Substitutions in a minibinder designed against Helicobacter pylori LptA

The target was the lipopolysaccharide transport periplasmic protein LptA from Helicobacter pylori.

Target sequence: KKKTKTAVIQGNVQIKKGKDRLFADKVSVFLNDKRKPERYEATGNTHFNIFTEDNREISGSADKLIYNALNGEYKLLQNAVVREVGKSNVITGDEIILNKAKGYADVLGSAKRPAKFVFDMEDINEENRKAKLKKKGAKEKP

Starting binder sequence: MSKISIKLFDGGDVIKEIELNPSEVESIILKKKHLIIRFKSGRKDEEYEMKDSVEIEVSNSRVRSPLNFLIYPIIR

Predicted starting complex, target first:
């Protein structure tokens, strides 16, 4: 039987990785055989702020959060909410899995808490205009 | 039972409601003021103009969305 090594941190926990922040009342850190963290499990007032490669701030919360260091996935369990800070865009569900390096969110919906996506057309239109201007600008710069 | 419900809003008013079977839907795409529904069966795309906002709910299913707000549901 393989023994796992776990470190537990309690009391207004804040974990920093670059600009990213994770907040919780309790975080369990699961270490591999080389004493390197491979998984973080956070509970109690769990929320986070992370930044995409294009510097868009994403915030989220859930009853429990699991970060898997091996695949870069943030798993938000129970009452999951993810939003872009400063925008109206919101994703909610029973479970949300985020991978910011690969740029996706997987949202699990149940009957009680369906996967819900809310998008504001002003935000969508602005993103389309920005992408169009970048393409035009790059094309016109010799 | 899995279900997709889409509501299109103009201001605070629901101006369109769409109900879909996830087993028939390949993807839902938000592009250039339009919501586009692509179907697995080769059925013609359905396209709806979006006014102010859109709300999409998917029950009893898992949906993949890009973080850049393009929606590409994965229906199983």
């Amino acid at each position: 039987k393989k023994k796992t090594k776990t470190a537990v941190i309690q009391g207004n926990v804040q974990i920093k990785k670059g600009k990213d922040r994770l907040f919780a009342d309790k975080v369990s850190v699961f270490l591999n055989d080389k004493r390197k963290p491979e998984r973080y499990e956070a509970t109690g007032n769990t929320h986070f702020n992370i930044f995409t490669e294009d510097n868009r701030e994403i915030s989220g919360s859930a009853d429990k959060l699991i970060y898997n260091a091996l695949n870069g996935e943030y798993k938000l369990l129970q009452n999951a909410v993810v939003r872009e800070v400063g925008k109206s865009n919101v994703i909610t569900g029973d479970e949300i899995i985020l991978n910011k390096a690969k740029g996706y969110a997987d949202v699990l919906g149940s009957a009680k808490r369906p996967a819900k996506f809310v998008f504001d057309m002003e935000d969508i239109n602005e993103e389309n205009r920005k992408a169009k201007l970048k393409k035009k600008g790059a094309k016109e710069k010799p | 039972m899995s279900k997709i419900s889409i509501k299109l809003f103009d201001g605070g008013d629901v101006i369109k409601e769409i109900e879909l079977n996830p087993s028939e839907v390949e993807s839902i795409i938000l592009k250039k003021k339009h919501l586009i529904i692509r179907f697995k069966s080769g059925r013609k795309d359905e396209e709806y103009e979006m006014k102010d906002s859109v709300e999409i709910e998917v029950s009893n299913s898992r949906v993949r969305s890009p973080l850049n707000f393009l929606i590409y549901p994965i229906i199983r």

All structures and binding changes described here are computational predictions, not experimental observations.

With V54W introduced into the starting binder, predicted affinity fell. Like valine, the tryptophan formed a backbone hydrogen bond with target F119 and packed against it. Binder E55 gained contact with target V118, but binder L30, N60 and L67 lost packing, suggesting that the bulky ring disturbed the fit. The starting design remained the running best.

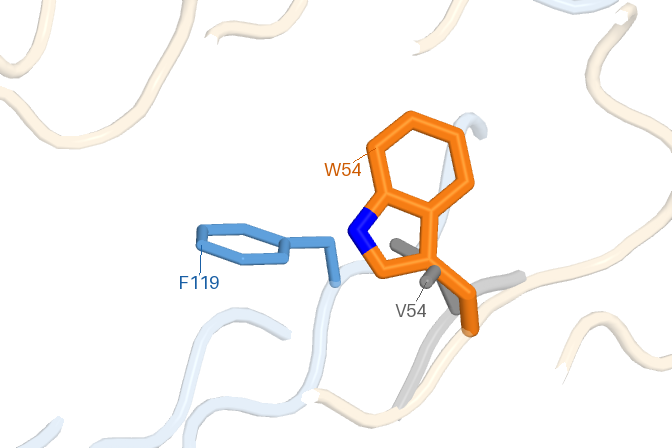
Binder substitution V54W beside target F119, with the old side chain in gray, the new one in orange and target residues in blue. The close-ups each come from a single predicted structure, whose polar contacts are dashed; the text goes by what most predictions agree on, which may be fewer bonds.

Per the model, K33Y/V54I left binding about where it was. The tyrosine, in a binder loop, packed against and hydrogen-bonded to target N125, whereas lysine had only grazed target M121. Isoleucine preserved valine's contacts with target F119, while binder L67 lost contact with target K100. Neither substitution was kept.

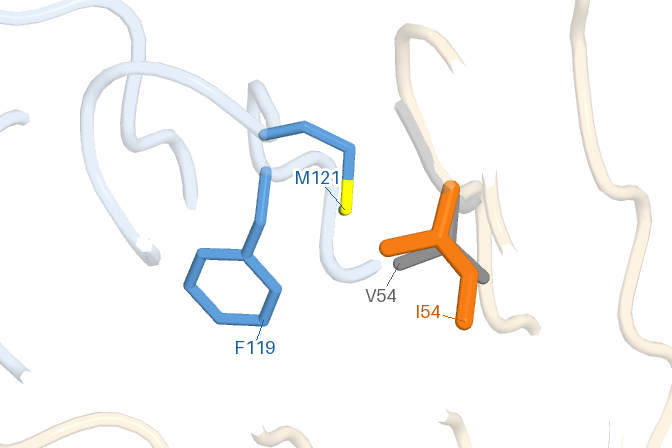
Binder substitution V54I near target F119 and M121.

Within the binder, K32D/S61V increased predicted affinity, and this variant became the running best. Position 32 remained at the fringe of target N128. Loop residue 61 lost its backbone hydrogen bond to target G109, and valine only brushed target V107, L108 and G109. These contacts did not explain the gain. Replacing a positive charge with a negative one might suit the target's lysine-rich tail, but neither substitution was tested alone.

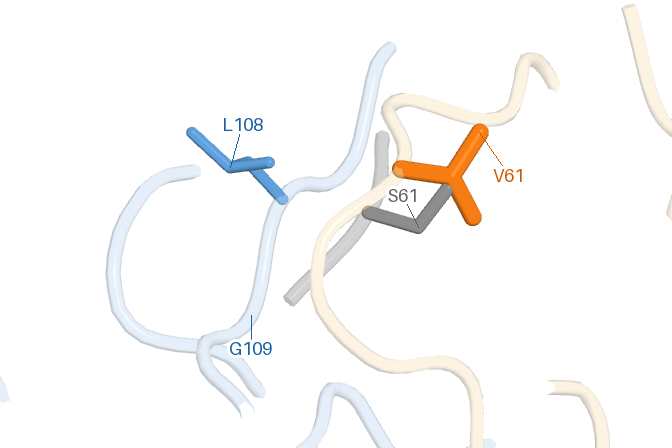
Binder substitution S61V near target L108 and G109.

For P73L, the computed verdict was little change. The loop proline had made no steady contact, whereas leucine packed against target F117. Binder N60 meanwhile lost a hydrogen bond to the backbone of target A111, possibly offsetting the added hydrophobic contact. Proline was retained.

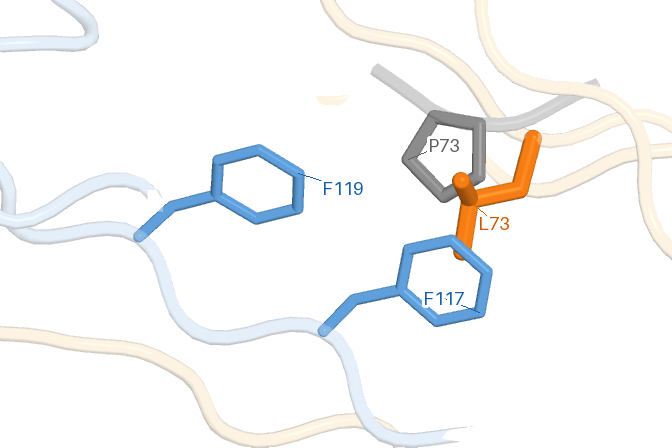
Binder substitution P73L near target F117 and F119.

S59L was a large predicted loss for binding and was discarded. Serine, in the binder strand paired with target A115 to F119, had packed against target P114. Leucine also reached target S110 and A111, but may have been too large to sit comfortably against this loop.

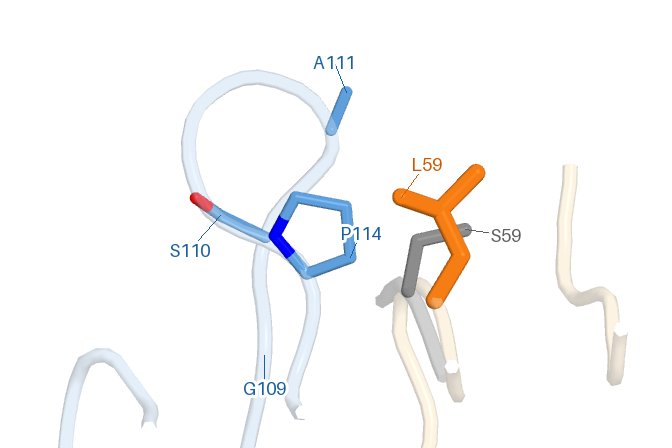
Binder substitution S59L beside target G109, S110, A111 and P114.

After S53G/V61K/V63I, modelled affinity was much lower, and the variant was dropped. Position 53 stayed marginal to the interface, K61 restored the backbone hydrogen bond to target G109, and I63 kept valine's backbone bond to target V107 and packing on target F117. The contacts offered no clear cause, although glycine generally destabilizes a strand.

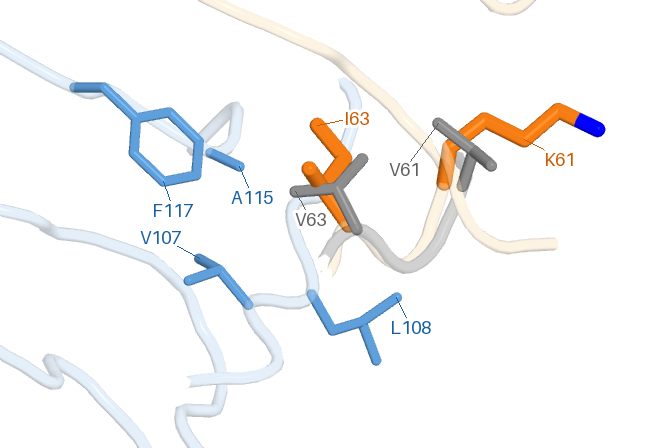
Binder substitutions V63I and V61K near target V107, L108, A115 and F117.

With N60H introduced, predicted affinity fell sharply. Histidine preserved the loop asparagine's hydrogen bonds to the backbone of target G109 and A111 and added packing on target S110. Since no contact was lost, the result was not readily explained, though the ring may have fitted the turn less well. Asparagine stayed.

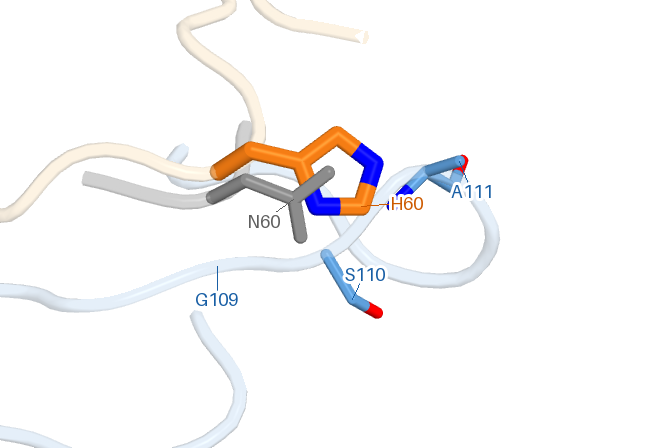
Binder substitution N60H beside target G109, S110 and A111.

Per the model, V61S/V63T moved binding downward, and it was not adopted. Serine recovered the backbone hydrogen bond to target G109, and threonine kept valine's contacts with target V107 and F117. A hydroxyl beside the F117 ring may have been unfavorable, but the reversal of S61V could also have contributed.

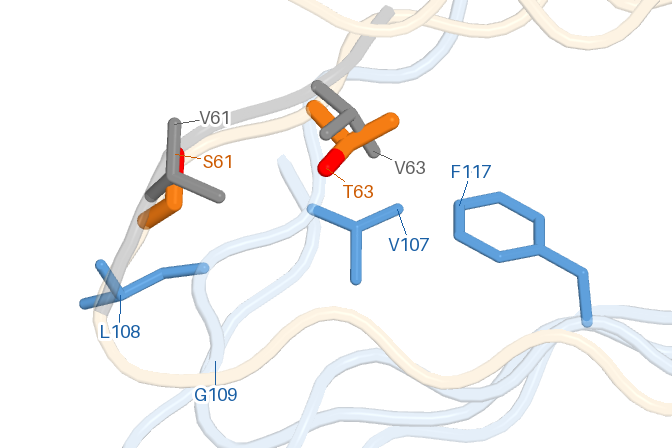
Binder substitutions V63T and V61S near target V107, L108, G109 and F117.

The Y48F/V61K change decreased computed affinity and was set aside. Neither aromatic residue at binder position 48 made steady target contact, and lysine, like valine, only skimmed target V107 to G109. The cost may have arisen within the binder, as the interface did not account for it.

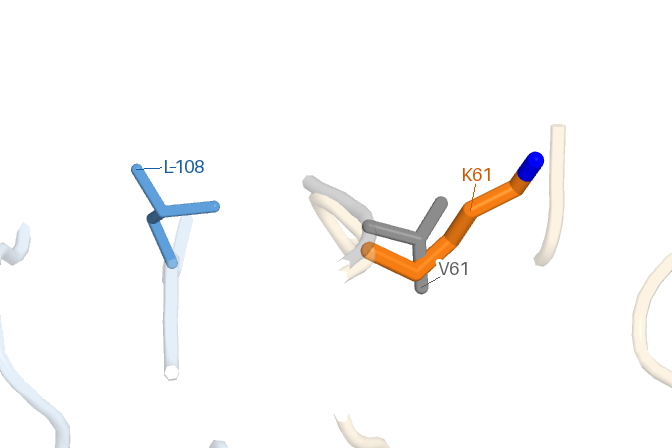
Binder substitution V61K near target L108.

For D32E/V61L, the predicted verdict was impairment, so the running best stood. The longer glutamate formed a salt bridge with target K132, while leucine remained as peripheral as valine. Any benefit from this probably exposed ion pair was insufficient, and the source of the loss was unclear.

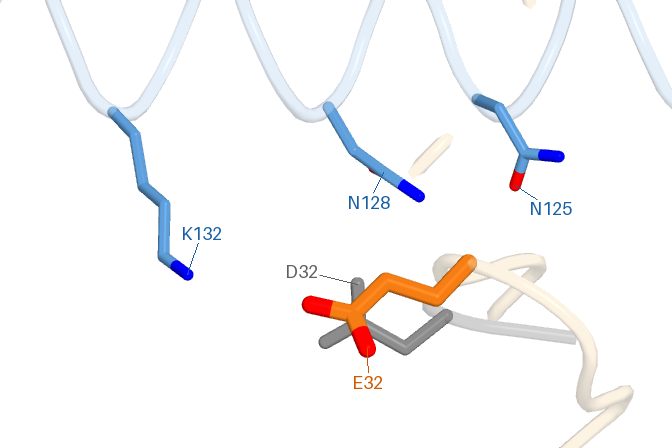
Binder substitution D32E near target N125, N128 and K132.

M50K/V58I was a large loss for modelled binding and was rejected. Methionine, in a binder loop, had packed against target M121 and I124, whereas lysine kept only M121 and brought a charge to a hydrophobic patch. Isoleucine maintained the backbone hydrogen bond to target A115. Either substitution could have been responsible.

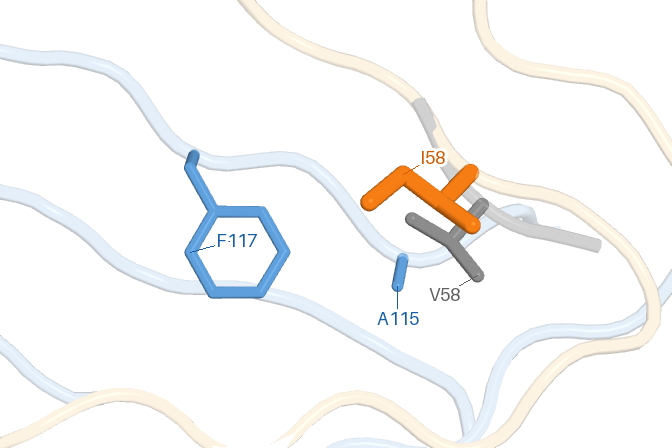
Binder substitution V58I near target A115 and F117.

After V58I/V61K, predicted affinity was also much lower, and neither substitution was kept. The contacts of both positions were unchanged. Because V61K had accompanied a smaller loss when paired with Y48F, and both V58I variants fared very poorly, the extra methyl group at strand position 58 was a plausible, though unproven, source of crowding.

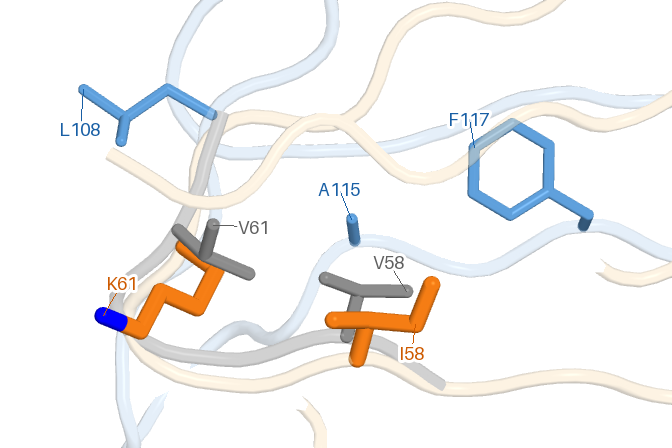
Binder substitutions V58I and V61K near target L108, A115 and F117.

With I56V/S59G introduced, computed affinity dropped steeply, and the variant was abandoned. Valine kept the backbone hydrogen bond to target F117 but no longer packed against it, and glycine gave up close contact with target P114. Binder R62 also lost its salt bridge to target E95 and its packing on target L108. Trimming both side chains probably left the strand poorly supported.

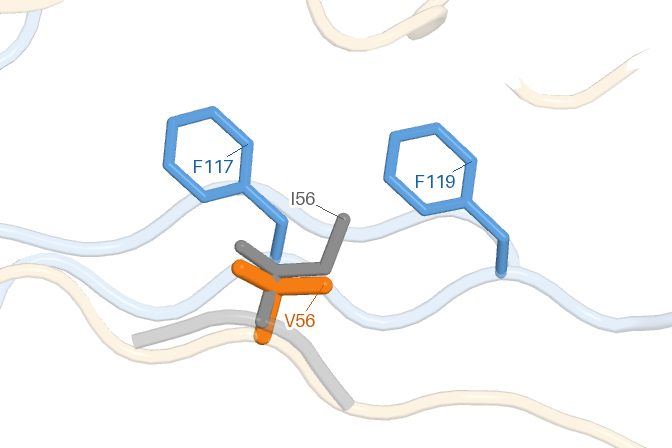
Binder substitution I56V near target F117 and F119.

Per the model, D32T/N60S/Y72R moved binding far downward, and it was not carried forward. The complex could not be placed with confidence, so no new contacts could be assigned. In the running best, binder N60 had hydrogen-bonded to target G109 and A111, while binder D32 and Y72 were peripheral. This made N60S a suspect without isolating it.

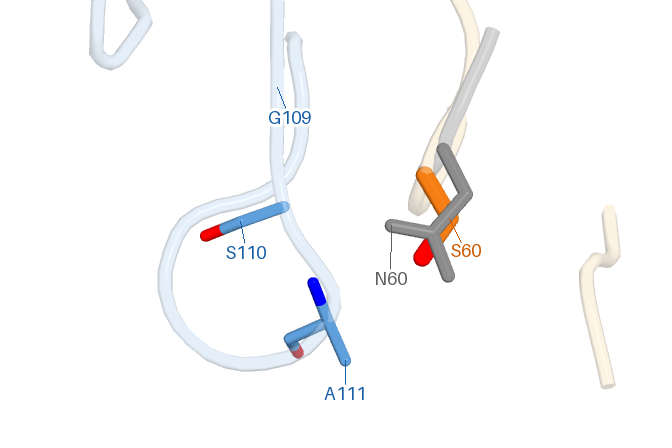
Binder substitution N60S near target G109, S110 and A111.

The D32N/I56F/R62H change greatly decreased predicted affinity and was discarded. Position 32 still only grazed target N128, and phenylalanine extended the packing of position 56 from target F117 to F119. Histidine, shorter than arginine and mostly uncharged, lost the salt bridge to target E95 and the contact with target D106. That loss may have mattered, as may crowding by the new aromatic ring.

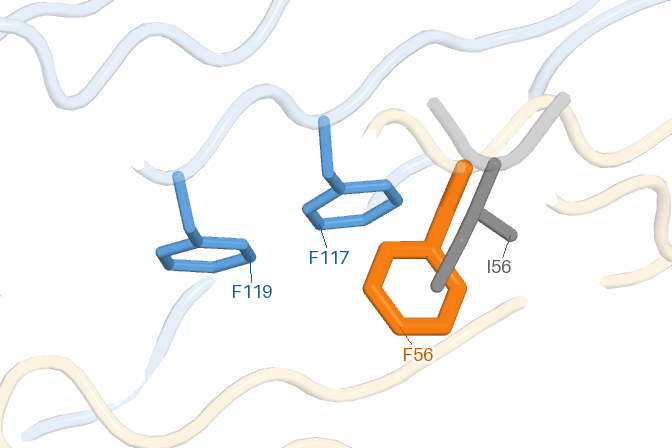
Binder substitution I56F beside target F117 and F119.

For S65I/I71L/Y72E, the computed verdict was improvement, making this the running best. Binder strand position 65 kept its backbone hydrogen bond to target A105, and isoleucine added packing against target I91, F117 and F119. Position 71 moved from target F119 to the edge of the helix bearing E127, and E72 made no steady contact. Binder F69 and L70 gained packing on target I91 and K87, respectively. Filling a hydrophobic patch with a strand-favoring side chain was a plausible explanation, although S65I was not tested alone.

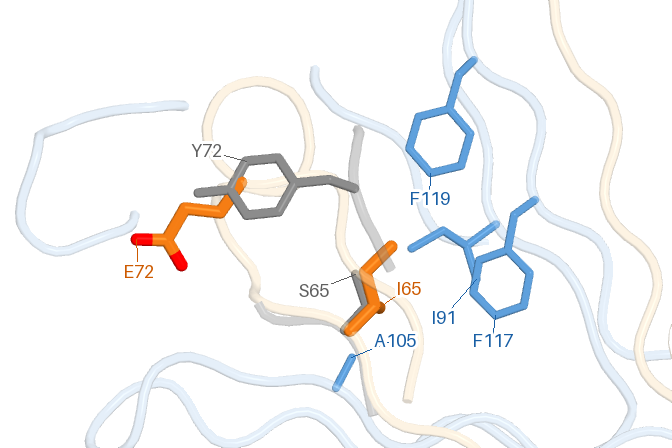
Binder substitutions S65I and Y72E, shown with target I91, A105, F117 and F119.

E57F was a predicted gain for binding and was carried forward. Like glutamate, phenylalanine packed against target P114 and K116, but its ring probably covered the proline and the aliphatic part of the lysine better. Binder I56 also gained packing on target F119, while binder F69 lost it.

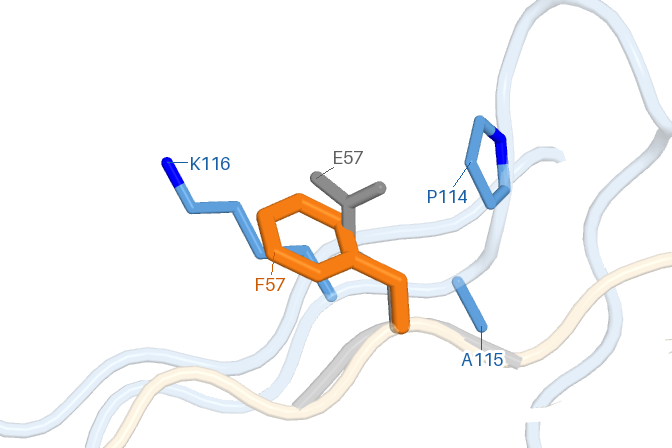
Binder substitution E57F beside target P114, A115 and K116.

The best design overall combined K32D/E57F/S61V/S65I/I71L/Y72E. It had a confidently modelled interface and was predicted to bind far better than the starting design.

Final binder sequence: MSKISIKLFDGGDVIKEIELNPSEVESIILKDKHLIIRFKSGRKDEEYEMKDSVEIFVSNVRVRIPLNFLLEPIIR

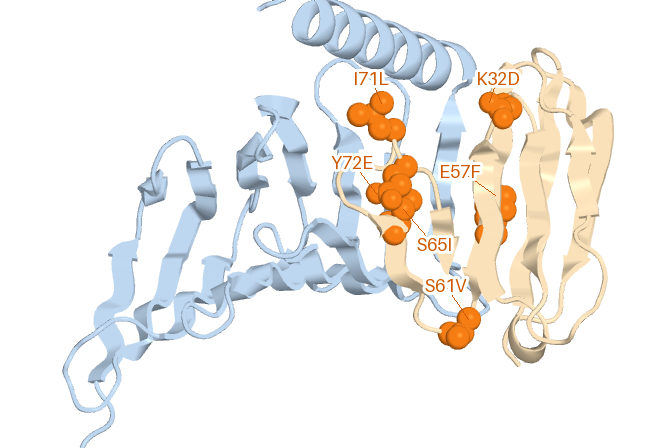
The final complex, with the target in pale blue, the binder in pale orange and side chains that differ from the start as orange spheres.

Overall, the predictions favored a binder that paired through its backbone with two target strands, with binder positions 52, 54, 56 and 58 running along target M121 to A115, and positions 63, 65 and 67 along target V107 to G103. The hydrophobic surface of target I91, F117 and F119 was best served by aliphatic side chains, notably binder I56, V63 and I65, with binder M50 covering target M121. An aromatic residue at binder position 57 suited target P114 and K116. The best design retained binder R62 and R64 opposite the acidic target residues E95 and D106, and small S59 and N60 against the target loop from G109 to P114. Binder D32 and V61 were favored as a pair despite making little contact.

The predictions argued against tryptophan at binder position 54, leucine at 59 and histidine at 60. Less certainly, since they appeared only in combinations, they disfavored isoleucine at 58, lysine at 50 or 61, glycine in the pairing strand and loss of the arginine at 62. Additional contacts at the margins of the site did not reliably improve predicted binding.